Nanobody substitutions at a loop surface of a YjbQ family protein

Target, a YjbQ family protein (possibly one domain of it): MKLFSGTFGVRTEAHIELVNVTPDVSRLVVKSGVREGIALVYSPHTTTALIINENESRLLSDLKGAIKDLVPWNKAYEHNLIDDNAPSHVVGAFLGGSVGLPIARGKIELGTWQSIFLVELDGPRSREIEVKIVGE

Starting nanobody (VHH): QVQLVESGGGLVQAGGTLKLSCAASGSLSGLHSMAWYRQAPGKQRELVASIKISGYTNYADSVKGRFTISKDNAENTLYLRMNSLKPEDTAVYYCKAVLDRGRTDEKYWGQGTQVTVSS

Folding the sequences together gives this model.
Amino acid sequence: MKLFSGTFGVRTEAHIELVNVTPDVSRLVVKSGVREGIALVYSPHTTTALIINENESRLLSDLKGAIKDLVPWNKAYEHNLIDDNAPSHVVGAFLGGSVGLPIARGKIELGTWQSIFLVELDGPRSREIEVKIVGE
Amino acid sequence: QVQLVESGGGLVQAGGTLKLSCAASGSLSGLHSMAWYRQAPGKQRELVASIKISGYTNYADSVKGRFTISKDNAENTLYLRMNSLKPEDTAVYYCKAVLDRGRTDEKYWGQGTQVTVSS
């Protein structure tokens, strides 16, 4: 049983952004030497999320639009008494801060249309994403 | 090490205009956002307006259409233009800066500038 931990950085460039991080995660899975197991991809940033979806530009545009519609971004939020990013936290909570993926034959087992996206909700920011890998 | 110095406060009659300035100095690498907050006597400090490095702005409902936040990046100065001032706008106005440090943020506050709106 191997346990491997790694991180990678993402510099986001827009207020709301989806960044395909599949290559970064794949690189860490290969580096781990784990052939059969599980990878946990985790963001410790409460104004981000992680999702799995198709890497297609029109769909990514639709997803950004949907994120902007999920909550009223200009509403009076109580958290905004002490900060200025309450909707970012709320959407992050709805989407979730981690994804788990199977590893088989030394690779992440993704469906044909699946990519791993970091969802930036309060950018541009420097984000550090953690990957924990366990297996054989 | 960031210092924020507010200026431009004072006494003004209702319906008047003021322009607040916040000069930022020191190590501003990683600047994410700047904002104006205000605190009236006996009340909690509240957000008035914010501007992110991306250009995204947010305003409290009570000031929308009357106040404008802007930033001069060359001079590292944050502004708040306040039009159609009301007695309810009377408060100490504070400048805030947030610097991105990855897993954490560094937050800095100015000393405040008094705005008094007489009826």

The site comprised target loop residues E13 to H15, W73, N74, D83, D84 and D122 to P124, along with helical N80 to I82 and strand residue R125. Both chains are numbered sequentially, without an antibody numbering scheme. All structures, and every gain, loss or lack of change described here, were computed rather than measured.

Each step was built on the reference, meaning the best design so far, and compared with it. Residues belong to the nanobody unless marked as target.

Step 1. D100K, D105Q and K107G, all in CDR3, reduced predicted binding. D100 had formed salt bridges with target R11 and R125, D105 with target R125, and K107 with target D83. The variant could not be placed reliably, but reversing or removing these complementary charges plausibly cost it. The starting design remained the reference.

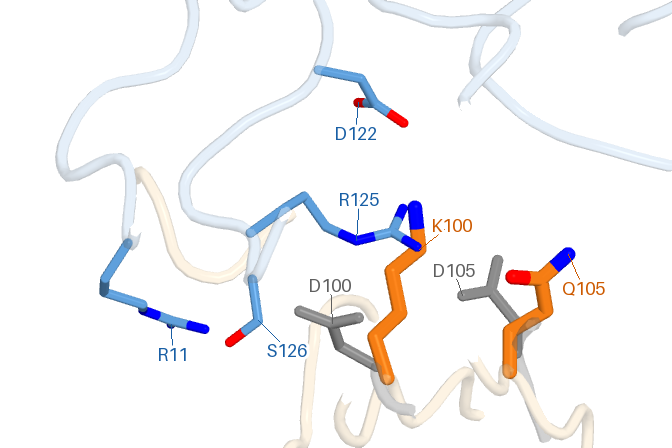
D100K and D105Q, laid onto the earlier pose near target R11, D122, R125 and S126, with old side chains gray, new ones orange and target residues blue. In every panel, a dashed line is a polar contact in that particular model; the text goes by what most predictions agree on, which may be fewer bonds.

Step 2. With N58R in CDR2 and D105Y, predicted affinity fell. N58 had only grazed target W73, N74, N80 and D84, whereas D105 had paired with target R125, a salt bridge that tyrosine cannot make. No dependable binding geometry emerged to show which change mattered, and both were dropped.

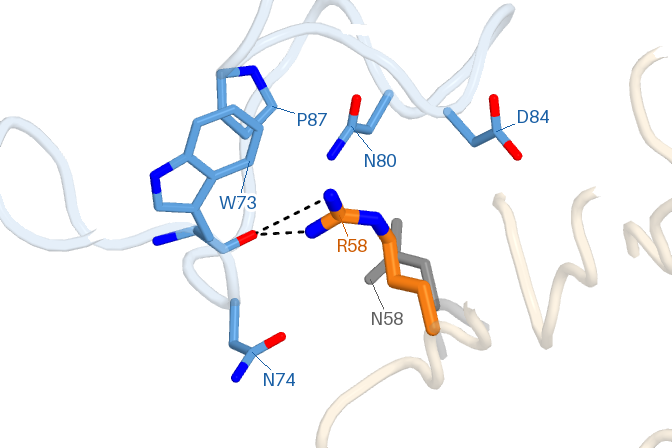
N58R beside target W73, N74, N80, D84 and P87.

Step 3. H32F in CDR1, N58R and D100H were together predicted to be damaging. H32 had hydrogen-bonded to target D122 and rested against target R125. Phenylalanine keeps a ring but has no side-chain hydrogen-bonding groups, and histidine at 100 gives up the negative charge facing the target's arginines. These explanations are inferred, since the variant's position was uncertain. The reference stood.

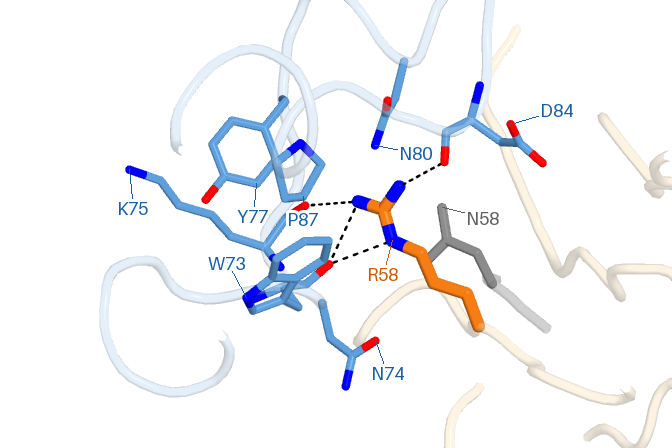
N58R among target W73, N74, K75, Y77, N80, D84 and P87.

Step 4. The predicted effect of S50Q and S54A, both in CDR2, was negative, and neither was kept. S50 had packed against target D84 and hydrogen-bonded to it, while S54 had only brushed target H15, G123 and P124. Glutamine may be too long for the close fit at 50, although there was no trustworthy model of the complex to check this.

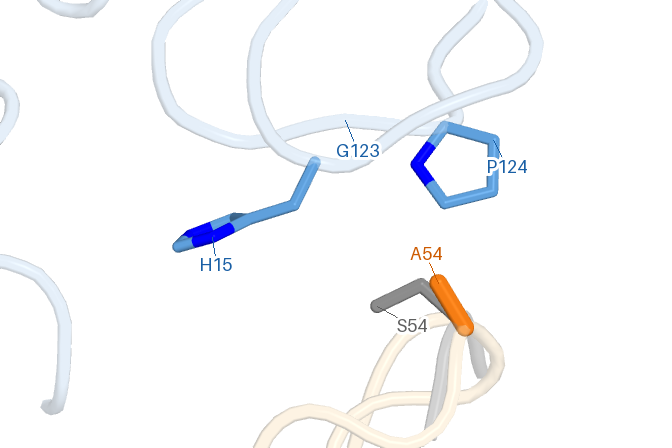
S54A near target H15, G123 and P124.

Step 5. S54D and N58E lowered predicted affinity and were discarded. Neither original residue had made much contact, and the variant found no convincing placement. The added carboxylates may have been unwelcome on a surface already carrying target E13, D84 and D122.

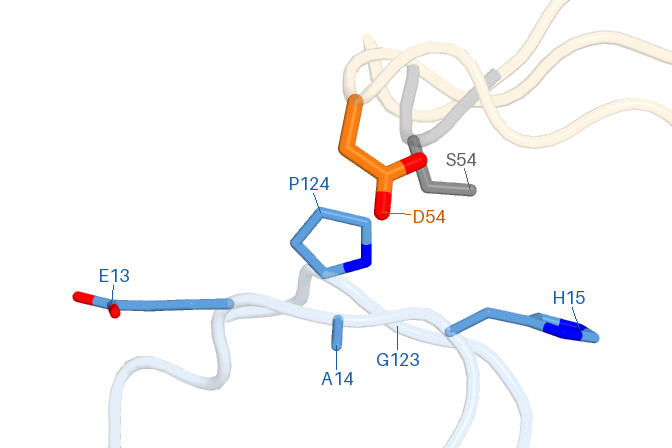
S54D near target E13, A14, H15, G123 and P124.

Step 6. S54N and N58I improved predicted binding. N54 now packed against target P124 and I58 against target D84, where their predecessors had made only glancing contact. Elsewhere, H32 traded packing on target D122 for a hydrogen bond to its backbone, and K64 lost its bond to the backbone of target N74. Uncharged side chains of moderate size seemed to fill these gaps, though their separate contributions were unknown. This variant became the reference.

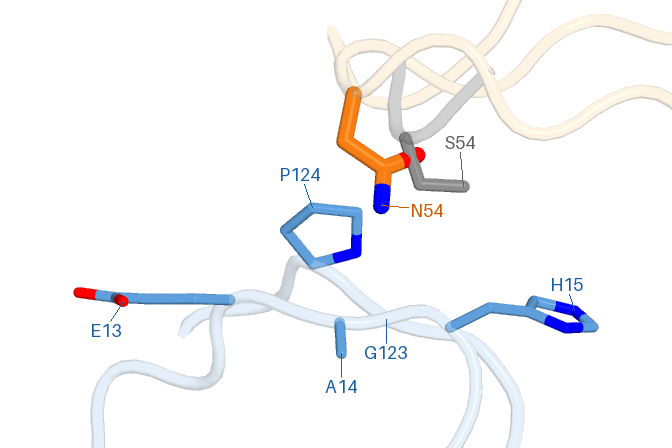
S54N alongside target E13, A14, H15, G123 and P124.

Step 7. The CDR3 pair K96R and K107R was predicted to be tolerated, with binding about unchanged. Both positions kept their salt bridges to target D83, R96 also reached target D84, and the hydrogen bond to the backbone of target I82 passed from position 96 to 107. However, framework Y37 lost its hold on target I82, and D105 came close to the like-charged target D83. Gains and losses may have cancelled, and the reference kept its lysines.

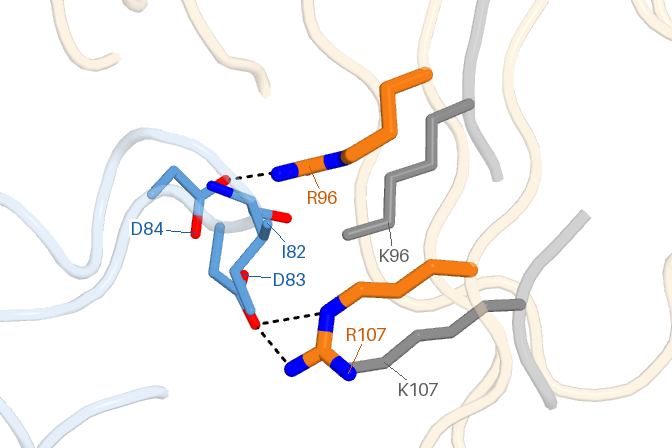
K96R and K107R with target I82, D83 and D84.

Step 8. Predicted affinity fell sharply with H32Y and I58K. H32 had hydrogen-bonded to target R125 and the backbone of target D122, and I58 had packed against target D84. The variant had no reliable bound arrangement. Lysine at 58 might have been expected to suit the nearby aspartate, but like arginine earlier, it brought no evident benefit. Neither substitution was retained.

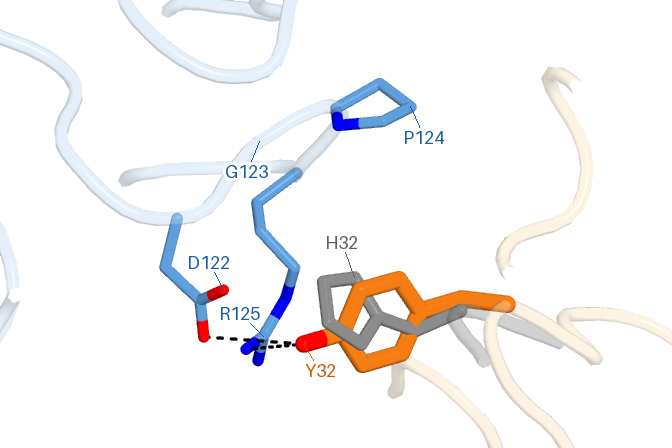
H32Y next to target D122, G123, P124 and R125.

Step 9. I53T in CDR2, with K96F and G102N in CDR3, was predicted to be strongly advantageous. F96 packed against target D83, replacing the lysine's salt bridge there and its hydrogen bond to the backbone of target I82. T53 touched target P124 less than isoleucine had, and N102 made no lasting contact. H32 gained packing and a hydrogen bond with target D122, plus a bond to the backbone of target P124, while Y37 lost contacts with target I82 and D83. The contacts did not clearly explain so large a gain, although a better seated H32 may have helped. All three substitutions entered the new reference.

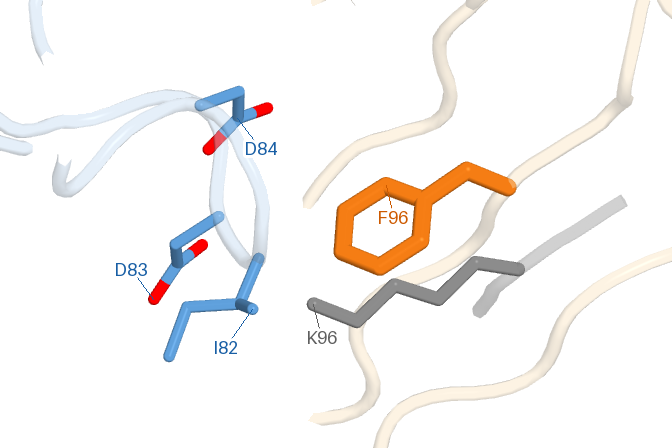
K96F beside target I82, D83 and D84.

Step 10. H32Y, N102L and K107Y greatly reduced predicted binding. Y32 hydrogen-bonded to target D122 and R125 but lacked the histidine's bonds to the backbone of target D122 and P124, suggesting that the larger ring fitted this loop less well. Y107 replaced the salt bridge to target D83 with a hydrogen bond and lost the bond to the backbone of target I82. Position 102 still made no steady contact, and framework D61 lost its backbone pairing with target N74. The reference was unchanged.

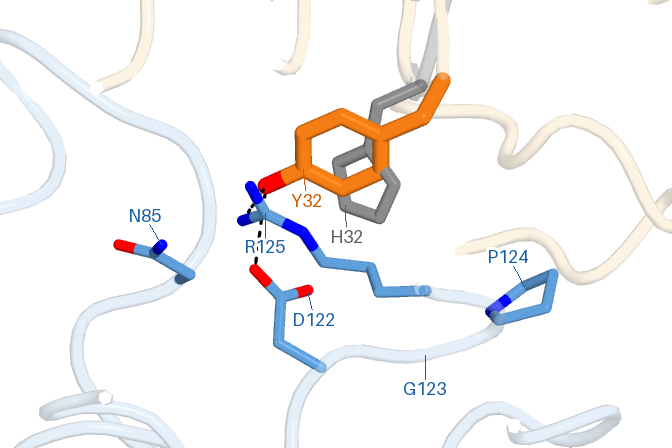
H32Y with target N85, D122, G123, P124 and R125.

Step 11. T53N, Y56R and D105E had a strongly negative predicted effect and were not adopted. T53 had contributed little contact, but Y56 in CDR2 had packed against target H15, and arginine removed its aromatic ring. D105 had paired with target R125 while lying near target D83, so a longer acid could have upset that balance. The modelled placement was too uncertain to confirm either idea.

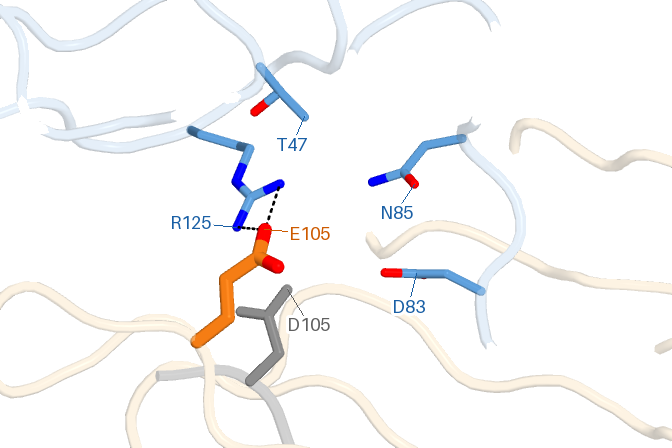
D105E near target T47, D83, N85 and R125.

Step 12. For K52I, Y56Q and D100E, predicted affinity dropped steeply. K52 in CDR2 had formed salt bridges with target D84 and D122 and, like Y56, packed against target H15. Isoleucine cannot balance those acids, glutamine lacks the tyrosine ring, and glutamate lengthens the side chain paired with target R125. Any of these could have contributed, as no credible complex was obtained. The reference stayed in place.

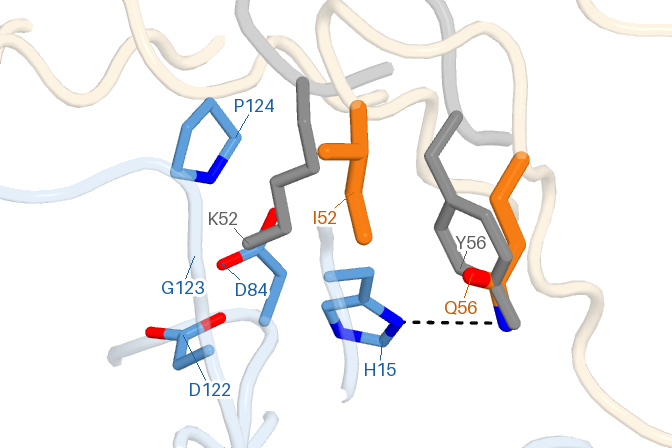
K52I and Y56Q with target H15, D84, D122, G123 and P124.

Step 13. H32Y, N54D and the reversion F96K were predicted to be highly damaging. Y32 contacted target R125 but lost the histidine's bonds to target D122 and P124. D54 still packed against target P124, with its backbone partner shifting from target E13 to H15. K96 restored the salt bridge to target D83, yet framework contacts with target N74, N80 and L81 disappeared. The recovered charge pair apparently could not offset the wider losses, and the variant was set aside.

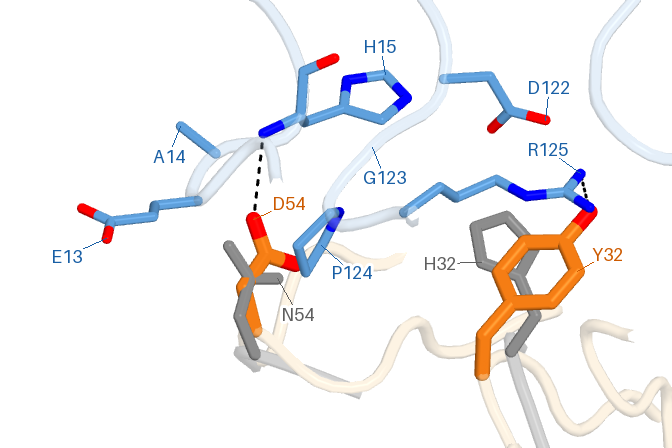
H32Y and N54D among target E13, A14, H15 and D122 to R125.

Step 14. Predicted binding was reduced by N54S and I58Y. S54 lay against target H15, giving up the asparagine's packing on target P124 and hydrogen bond to the backbone of target E13. Y58 packed against target N74, whereas I58 had rested on target W73 in this reference. D61 lost its backbone pairing with target N74, and H32 its bond to target P124, suggesting a shifted fit. N54 and I58 were retained.

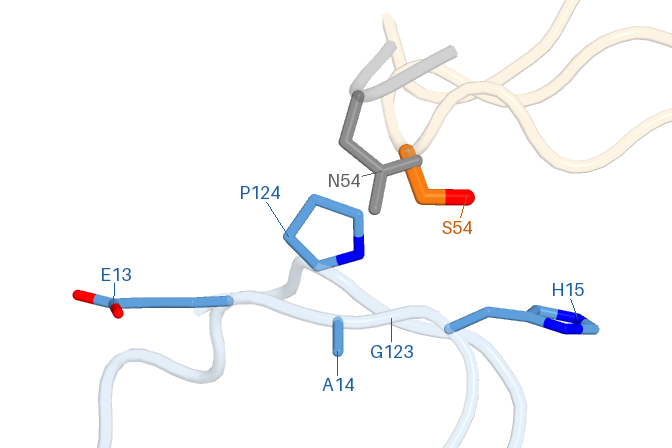
N54S near target E13, A14, H15, G123 and P124.

Step 15. With N54I and F96R, predicted affinity fell by a large margin, so neither was carried forward. I54 packed against target A14, H15 and P124, but its side chain could not hydrogen-bond to target E13. R96 formed salt bridges with target D83 and D84. Meanwhile, K52 lost its packing on target H15, I58 left target W73, and D61 lost its backbone pairing with target N74. The new local contacts seem to have come at the expense of the overall fit.

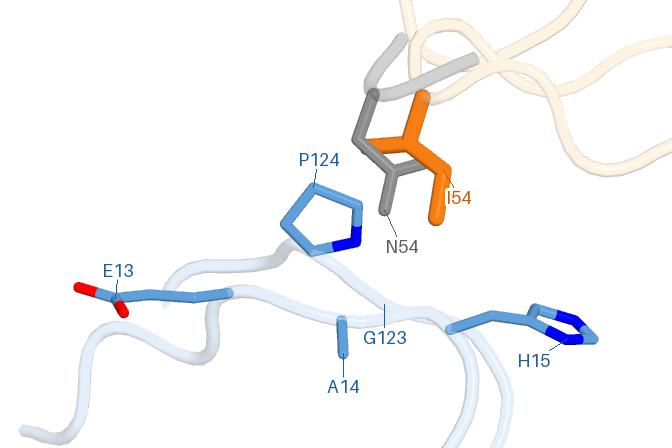
N54I beside target E13, A14, H15, G123 and P124.

The best design was that of step 9, carrying I53T, S54N, N58I, K96F and G102N. Its predicted binding was much improved over the start, and its interface was modelled with moderate confidence.

Final nanobody: QVQLVESGGGLVQAGGTLKLSCAASGSLSGLHSMAWYRQAPGKQRELVASIKTNGYTIYADSVKGRFTISKDNAENTLYLRMNSLKPEDTAVYYCFAVLDRNRTDEKYWGQGTQVTVSS

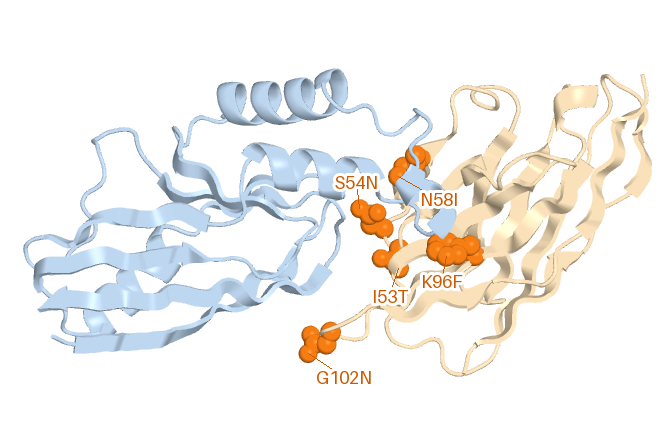
The whole final complex, with the target pale blue, the nanobody pale orange and side chains differing from the start shown as orange spheres.

The predictions favored a binder that matched this target's charges selectively: K52 between target D84 and D122, K107 at target D83, and the short acids D100 and D105 at target R125. They favored compact hydrogen-bonding side chains at H32, against target D122 to R125, and at S33 and S50, against target D84. A neutral amide at 54 suited target E13 and P124. Packing came from aromatic Y56 on target H15, aliphatic I58 on target W73 and aromatic F96 on target D83. The framework also mattered, with Y37, Q44 and L47 covering the target's N80 to D84 stretch and D61 pairing with target N74.

The predictions argued against phenylalanine or tyrosine at 32, charged or aromatic residues at 58, replacing the aspartates at 100 and 105, and losing the positive charge at 52 or 107. Restoring a salt bridge at 96 did not accompany any predicted gain. Because substitutions were always made in groups, these preferences describe combinations rather than isolated effects.